# Designing a minibinder against a Mesorhizobium YbjN domain-containing protein

Target sequence: MRATLSIFIAGLALACLASKARAEDAEILQTPDPATVLDIAKGFGSARMGKDDNGDPMISGRVEGVKYVIYFYGCEDHENCKSLQFSTGYTDPLTADQANAWNAKYRWVKAYSGDGSNFKMDVSFAGGITRANLEEQFSNWNAMAGNIKDFVNGK

Starting binder sequence: GEEPIDFSAVAKKIIVLAGRQLGKNEGDDTSDVSDDQIAWMVYMYIKNPDNRKEVEKLVREQKAKQ

Predicted structure:
Amino acid sequence: MRATLSIFIAGLALACLASKARAEDAEILQTPDPATVLDIAKGFGSARMGKDDNGDPMISGRVEGVKYVIYFYGCEDHENCKSLQFSTGYTDPLTADQANAWNAKYRWVKAYSGDGSNFKMDVSFAGGITRANLEEQFSNWNAMAGNIKDFVNGK
Amino acid sequence: GEEPIDFSAVAKKIIVLAGRQLGKNEGDDTSDVSDDQIAWMVYMYIKNPDNRKEVEKLVREQKAKQ
């Protein structure tokens, strides 16, 4: 049996896949390309491409039992957008004090009081960001989505 | 928040049922999503007129089942 050769070939294939993954993580994203953003979103939960009421790209997704959207901003003719905003909300309202309590306790995601509740996180692509940085922003959103659900249920 | 959300309790129940059906039609399992979140999602979805027509159809179908 040629198990030694098979192990060597499998080892080379794994090394090539690891090198490609590292290169993709270091890729500089000058703008939030909708297909790229959607691909990353699908790594965290269900997600689909749509359009907002202005015709700009928008992603609808779900993480941790929380529905959310990603708005694309700074677009030229509905393309070549400059930044993203993650957004979720509930019809049950927050008071100003409840929104402030959230904002004092948690980073990245801001809470807003009103007739309903809203939670938002902005991501700028100015100067370029790595793909790994954008993936970390999704990781932050995913972690905060769980905290949002607990906060709204416990307020 | 962005826009005020004002749903009557009766209308909210019908909107929630239509919104859960919308999730099923799109292959999304919303069984772990609260009614409040579903209503918010439908509100954000119907800002687009084409989406509004789809939701209106689902609402009519939900009422016909009652």

The target, a YbjN domain-containing protein from Mesorhizobium, offers a site made mostly of strands. Its V66 to Y71 and S87 to Y90 segments provide packing surface and hydrogen-bonding groups, while its R48, R62 and K67 supply positive charge. Target loops add S46, G65, T91 and D92.

All structures and effects on binding here are computed rather than measured, and may be mistaken. Each design makes substitutions in the current lead, the best binder so far, beginning with the 66-residue starting sequence.

## Design 1

Problem: Binder E26, in helix 1, lies against target R48 and forms a salt bridge with it. What does E to W at position 26 do?

Solution: It is expected to reduce affinity sharply. No reliable binding pose emerges, plausibly because tryptophan adds bulk and removes the charge pairing.

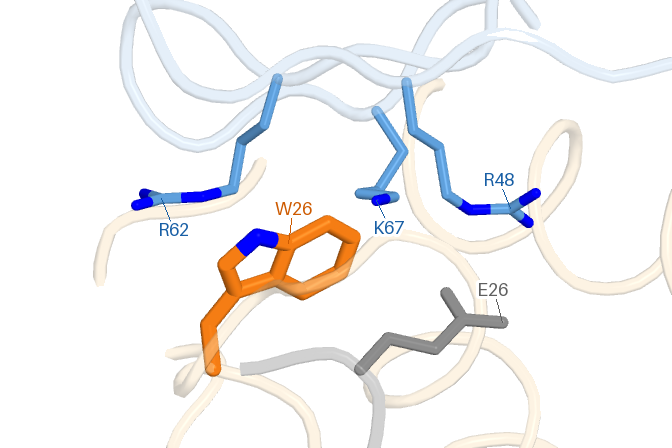
E to W at position 26 is overlaid on the earlier pose, with the old side chain gray, the new one orange and target R48, R62 and K67 blue. Here and below, any dashes link polar atoms that lie close in one sampled model; a bond that most other predictions lack is treated as absent in the text.

## Design 2

Problem: Binder loop residue D32 makes a salt bridge with target R62. What follows from D to Y at position 32?

Solution: This is expected to reduce affinity greatly, and the binder's placement becomes uncertain. A neutral ring probably cannot replace a carboxylate beside arginine.

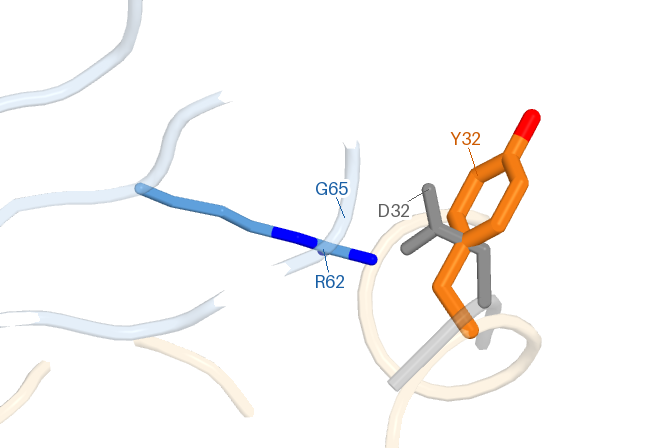
D to Y at position 32 appears with target R62 and G65.

## Design 3

Problem: Binder M44, in helix 2, only grazes target Y71. How does M to Q at position 44 fare?

Solution: The substitution is expected to reduce affinity markedly. There is no dependable pose, and so faint an original contact does not explain the loss.

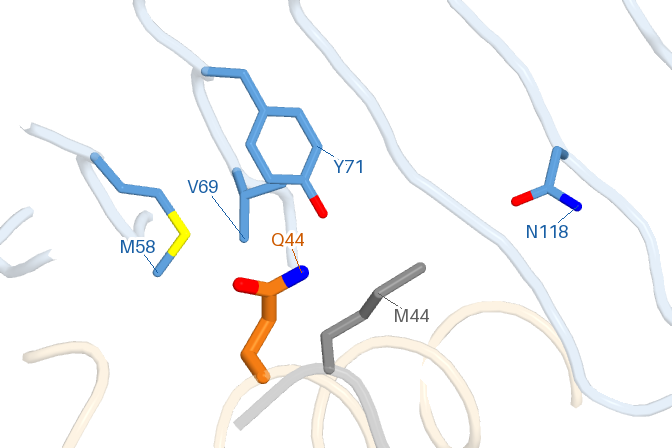
M to Q at position 44 is overlaid near target M58, V69 and Y71.

## Design 4

Problem: Binder D36, in helix 2, rests against target Y90, T91 and D92. It hydrogen-bonds to T91 and the D92 backbone, despite sharing D92's charge. What about D to V at position 36?

Solution: Valine is expected to reduce affinity strongly, leaving the complex unresolved. Losing the hydrogen bonds likely outweighs any relief from charge repulsion.

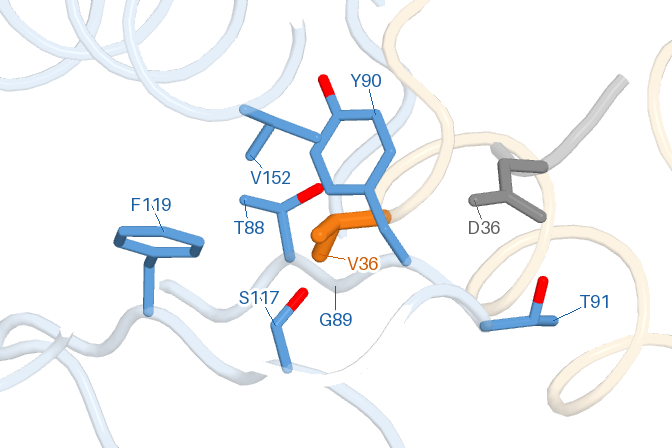
D to V at position 36 is superimposed beside target G89, Y90 and T91.

## Design 5

Problem: Binder loop residue V33 nestles against target G65 and K67. What is the effect of V to T at position 33?

Solution: Although similar in size, threonine is expected to reduce affinity greatly. No convincing pose results, suggesting that this spot prefers a nonpolar methyl to a hydroxyl.

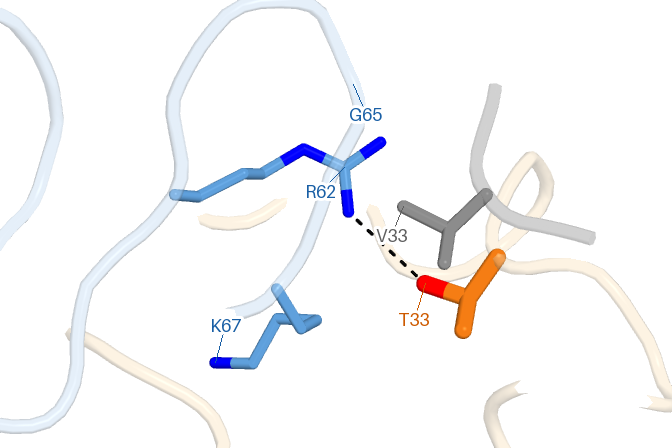
V to T at position 33 is shown with target R62, G65 and K67.

## Design 6

Problem: Binder K12, in helix 1, lightly brushes target T91. Does K to T at position 12 matter?

Solution: It is expected to reduce affinity steeply, with no settled pose. The contacts offer little explanation, though threonine's branched side chain may weaken the helix.

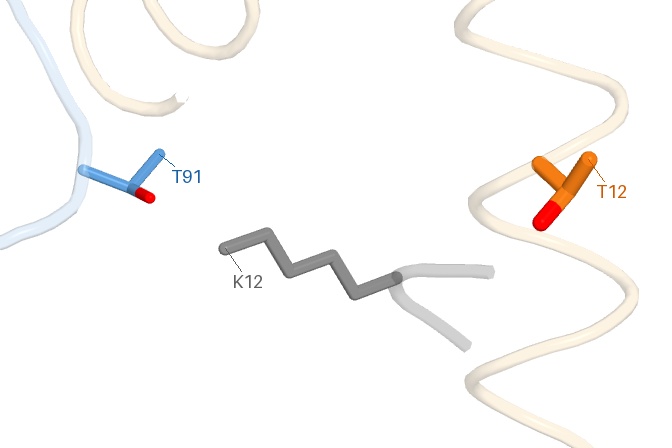
K to T at position 12 is overlaid near target T91.

## Design 7

Problem: Binder Y45, in helix 2, has marginal contact with target R48. What comes of Y to F at position 45?

Solution: Removing the hydroxyl is expected to reduce affinity substantially. The binder cannot be placed reliably, hinting at a polar role that the starting contacts do not reveal.

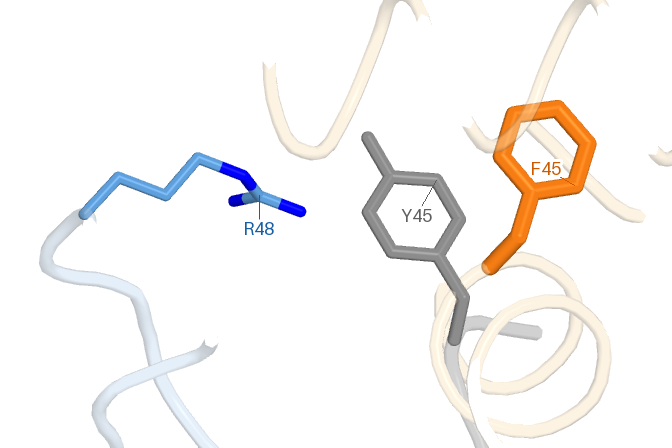
Y to F at position 45 is superimposed beside target R48.

## Design 8

Problem: Binder V33 touches target G65 and K67. Binder Q37, in helix 2, fits against target V66, K67 and Y90, hydrogen-bonding to T88 and the backbones of K67 and G89. What happens with V to N at position 33 and Q to Y at position 37?

Solution: The pair is expected to reduce affinity sharply and yields no trustworthy pose. Lost nonpolar packing or disrupted hydrogen bonds could be responsible.

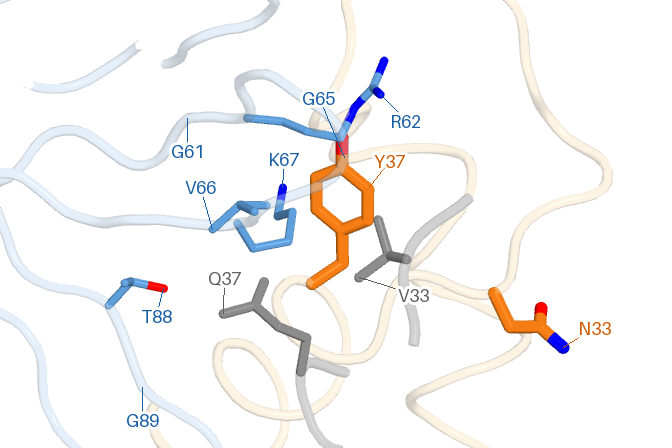
V to N at position 33 and Q to Y at position 37 are overlaid near target G65, K67 and T88.

## Design 9

Problem: Binder loop residue F7 leans on target T91, while binder D36 hydrogen-bonds to target T91 and D92. How do F to W at position 7 and D to N at position 36 fare?

Solution: Together they are expected to reduce affinity greatly, with the pose in doubt. Either the larger ring or the altered hydrogen bonding might be poorly tolerated.

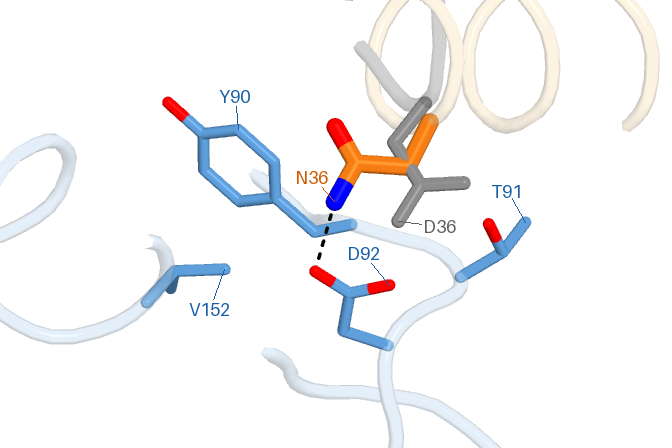
D to N at position 36 appears with target Y90, T91 and D92.

## Design 10

Problem: Two binder loop residues hold target R62, D29 through a backbone hydrogen bond and D32 through a salt bridge. What about D to N at position 29 with D to H at position 32?

Solution: This combination is expected to reduce affinity severely. No clear pose remains, perhaps because the loop offers less negative charge, though neither substitution is tested alone.

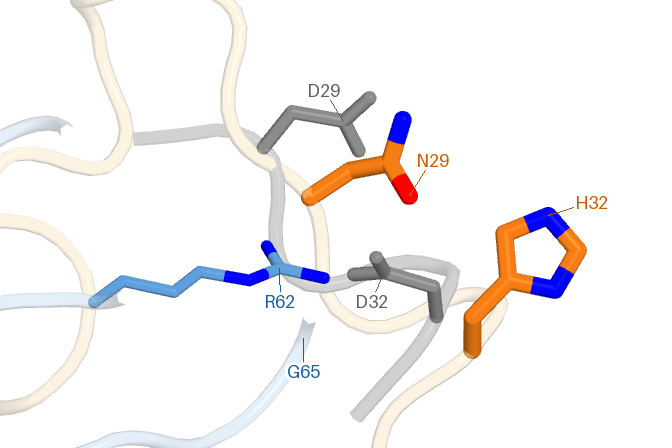
D to N at position 29 and D to H at position 32 are shown with target R62 and G65.

## Design 11

Problem: Binder D32 pairs with target R62, and binder Y45 skims target R48. What results from D to Y at position 32 plus Y to V at position 45?

Solution: The design is expected to reduce affinity strongly and lacks a credible pose. Judging from design 2, the tyrosine at 32 could suffice, so valine's effect is unclear.

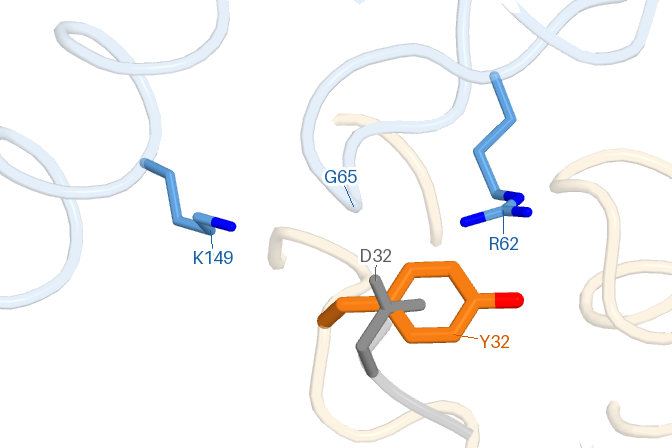
D to Y at position 32 is overlaid near target R62 and G65.

## Design 12

Problem: Binder V33 contacts target G65 and K67, while binder W40, in helix 2, spans target Y68, V69 and S87 through Y90. What do V to N at position 33 and W to S at position 40 do?

Solution: They are expected to reduce affinity greatly, leaving no well-defined complex. Serine probably cannot cover the surface that tryptophan does, but the polar residue at 33 may also contribute.

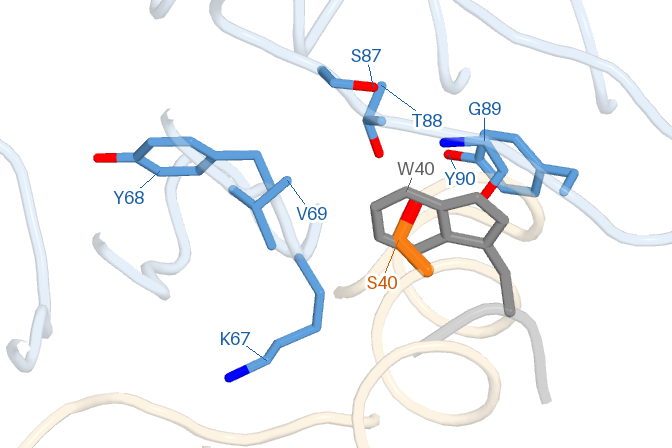
W to S at position 40 is superimposed against target Y68, V69 and S87 through Y90.

## Design 13

Problem: Binder M41, in helix 2, rests on target K67. What is the effect of M to F at position 41?

Solution: Phenylalanine is expected to enhance affinity greatly, and this design becomes the current lead. The ring keeps target K67 and reaches Y68, V69 and T88, so broader packing across the strands is the likely reason.

Binder W40 exchanges target Y68 for T91 and N118, and binder D32 gains contact with target G65. Binder E26 loses its packing against target R48, and binder D28 its hydrogen bond to target S46.

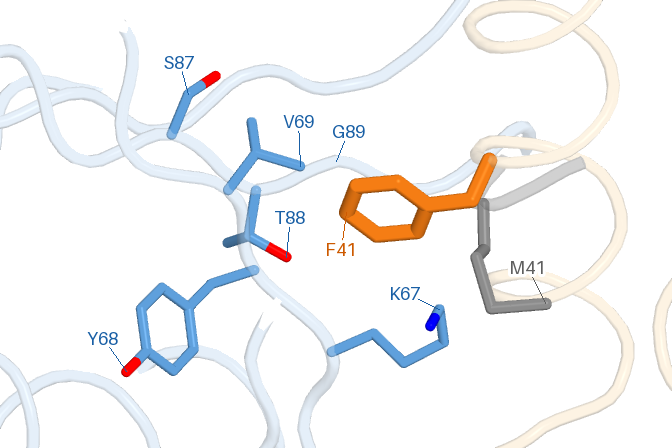
M to F at position 41 appears with target K67, Y68, V69 and T88.

## Design 14

Problem: Binder Q37 still hydrogen-bonds to target T88 and the K67 and G89 backbones. How does Q to K at position 37 fare?

Solution: Lysine is expected to reduce affinity sharply, and placement becomes unreliable. Its side chain cannot accept hydrogen bonds as an amide can, and its charge may repel target K67.

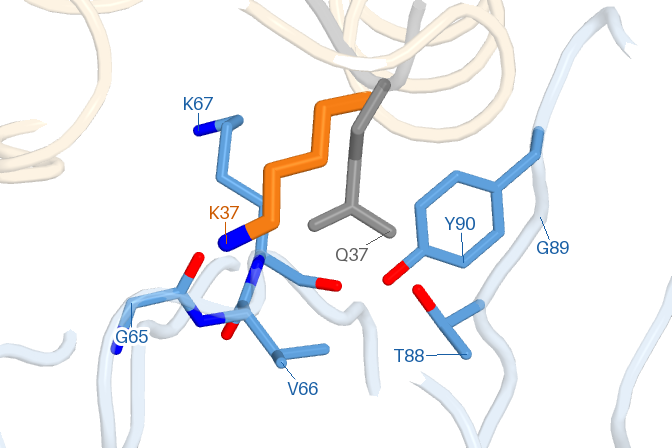
Q to K at position 37 is overlaid near target K67, T88 and G89.

## Design 15

Problem: Binder loop residue S34 just reaches target Y90, and binder W40 covers target G89, Y90, T91 and N118. What follows from S to Y at position 34 and W to T at position 40?

Solution: These substitutions are expected to reduce affinity substantially, with no dependable pose. As in design 12, losing the large ring is a plausible cause, but it is not isolated.

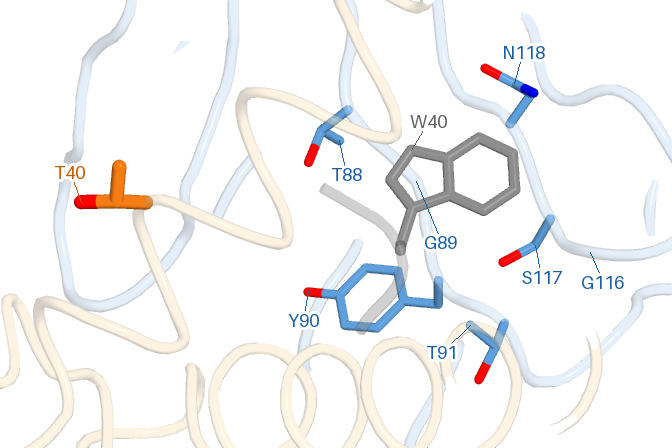
W to T at position 40 is superimposed beside target G89, Y90, T91 and N118.

## Design 16

Problem: In the current lead, binder K12 hydrogen-bonds to target T91, and binder Q37 links target K67, T88 and G89. What about K to R at position 12 with Q to F at position 37?

Solution: The pair is expected to reduce affinity severely, leaving the pose uncertain. Phenylalanine's inability to make the amide's hydrogen bonds may explain this, although arginine could also play a part.

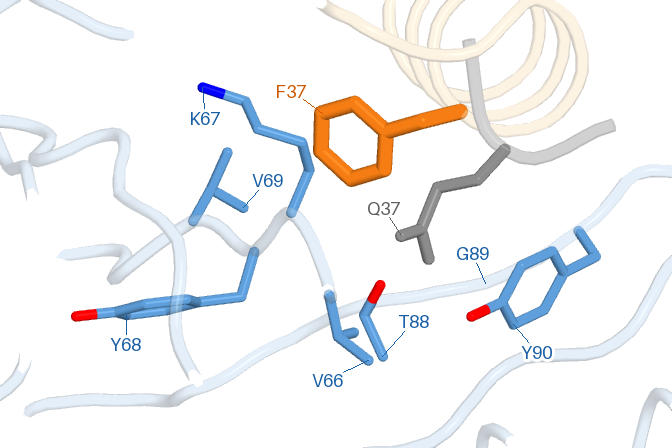
Q to F at position 37 is shown with target K67, T88, G89 and Y90.

## Design 17

Problem: Binder M44 has no consistent target contact in the current lead. What does M to E at position 44 do?

Solution: It is expected to enhance affinity strongly, and E44 joins F41 in the current lead. The glutamate hydrogen-bonds to target Y71. Binder E26 and D28 recover their lost contacts, binder W40 returns from target T91 and N118 to Y68, and binder D36 stops packing against target D92.

A carboxylate accepts hydrogen bonds more strongly than an amide, which may explain the contrast with glutamine in design 3. That design also lacks F41, however, so the comparison is imperfect.

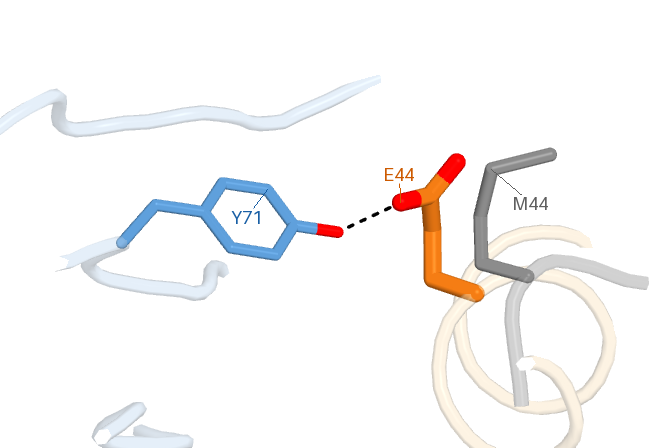
M to E at position 44 appears with target Y71.

## Design 18

Problem: Binder Y43, in helix 2, sits against target T91. What comes of Y to K at position 43?

Solution: Affinity is expected to stay about the same, so the current lead keeps Y43. The lysine forms a salt bridge with target D115, while binder D28 and N48 gain packing against target S46 and K51, respectively. These gains may simply offset the lost ring contact.

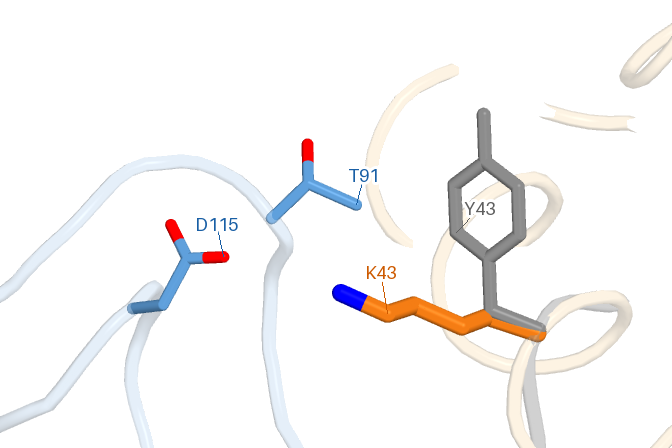
Y to K at position 43 is shown with target T91 and D115.

## Design 19

Problem: Binder loop residue P4 now has no lasting target contact, while binder Q37 hydrogen-bonds to target K67, T88 and G89. How do P to S at position 4 and Q to N at position 37 fare?

Solution: Together they are expected to enhance affinity, and both enter the current lead. Binder S4 makes no persistent contact, and N37 retains glutamine's partners. Binder W40 gains a hydrogen bond to target N118. Binder D36 gains a backbone-to-backbone bond with target T91, but loses its packing there and its earlier bonds to the T91 and D92 backbones.

The shorter amide may let helix 2 settle more favorably, but neither substitution can be credited alone.

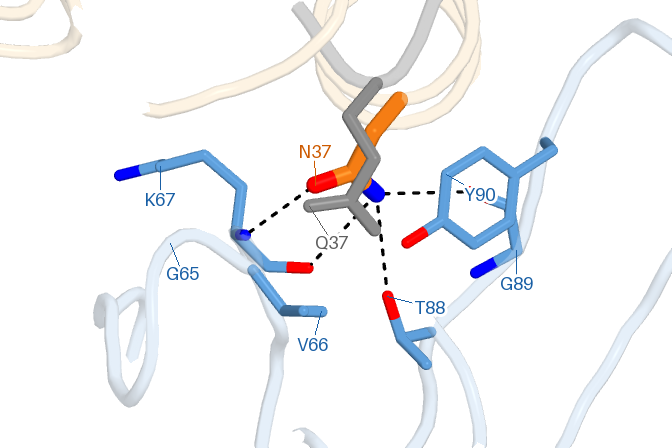
Q to N at position 37 appears with target V66, K67, T88, G89 and Y90.

## The final design and what this target wants

Design 19 is the best overall and is expected to enhance affinity greatly over the start. It carries P to S at position 4, Q to N at position 37, M to F at position 41 and M to E at position 44.

Final binder sequence: GEESIDFSAVAKKIIVLAGRQLGKNEGDDTSDVSDDNIAWFVYEYIKNPDNRKEVEKLVREQKAKQ

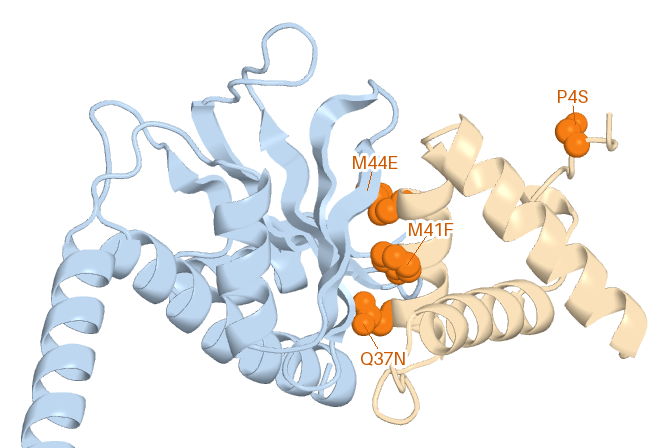
The final complex shows the target in pale blue and the binder in pale orange, with side chains that differ from the start as orange spheres.

The predictions favor a binder whose helix 2 combines aromatic packing with well-placed hydrogen bonds. Binder W40 covers target S87 through Y90, and binder F41 meets target S60, K67 and V69. Binder position 37 suits a neutral amide that bonds to both target strands. Acidic side chains suit binder positions 36 and 44, facing target T91 and Y71.

They also favor negative charge opposite the target's basic residues: binder E26 for target R48, binder D28 for target R62 and K67, and binder D32 for target R62. Binder position 33 appears to want a small nonpolar side chain, while position 43 tolerates tyrosine or lysine.

The changes to avoid, on these predictions, are removing the binder's interface acids, making position 33 polar, placing a ring or positive charge at 37, and shrinking W40, though the evidence on rings at 37 and on W40 comes only from paired substitutions. Light contact does not guarantee freedom to substitute: binder K12 and Y45 hardly meet the target at first, yet the predictions favor keeping both.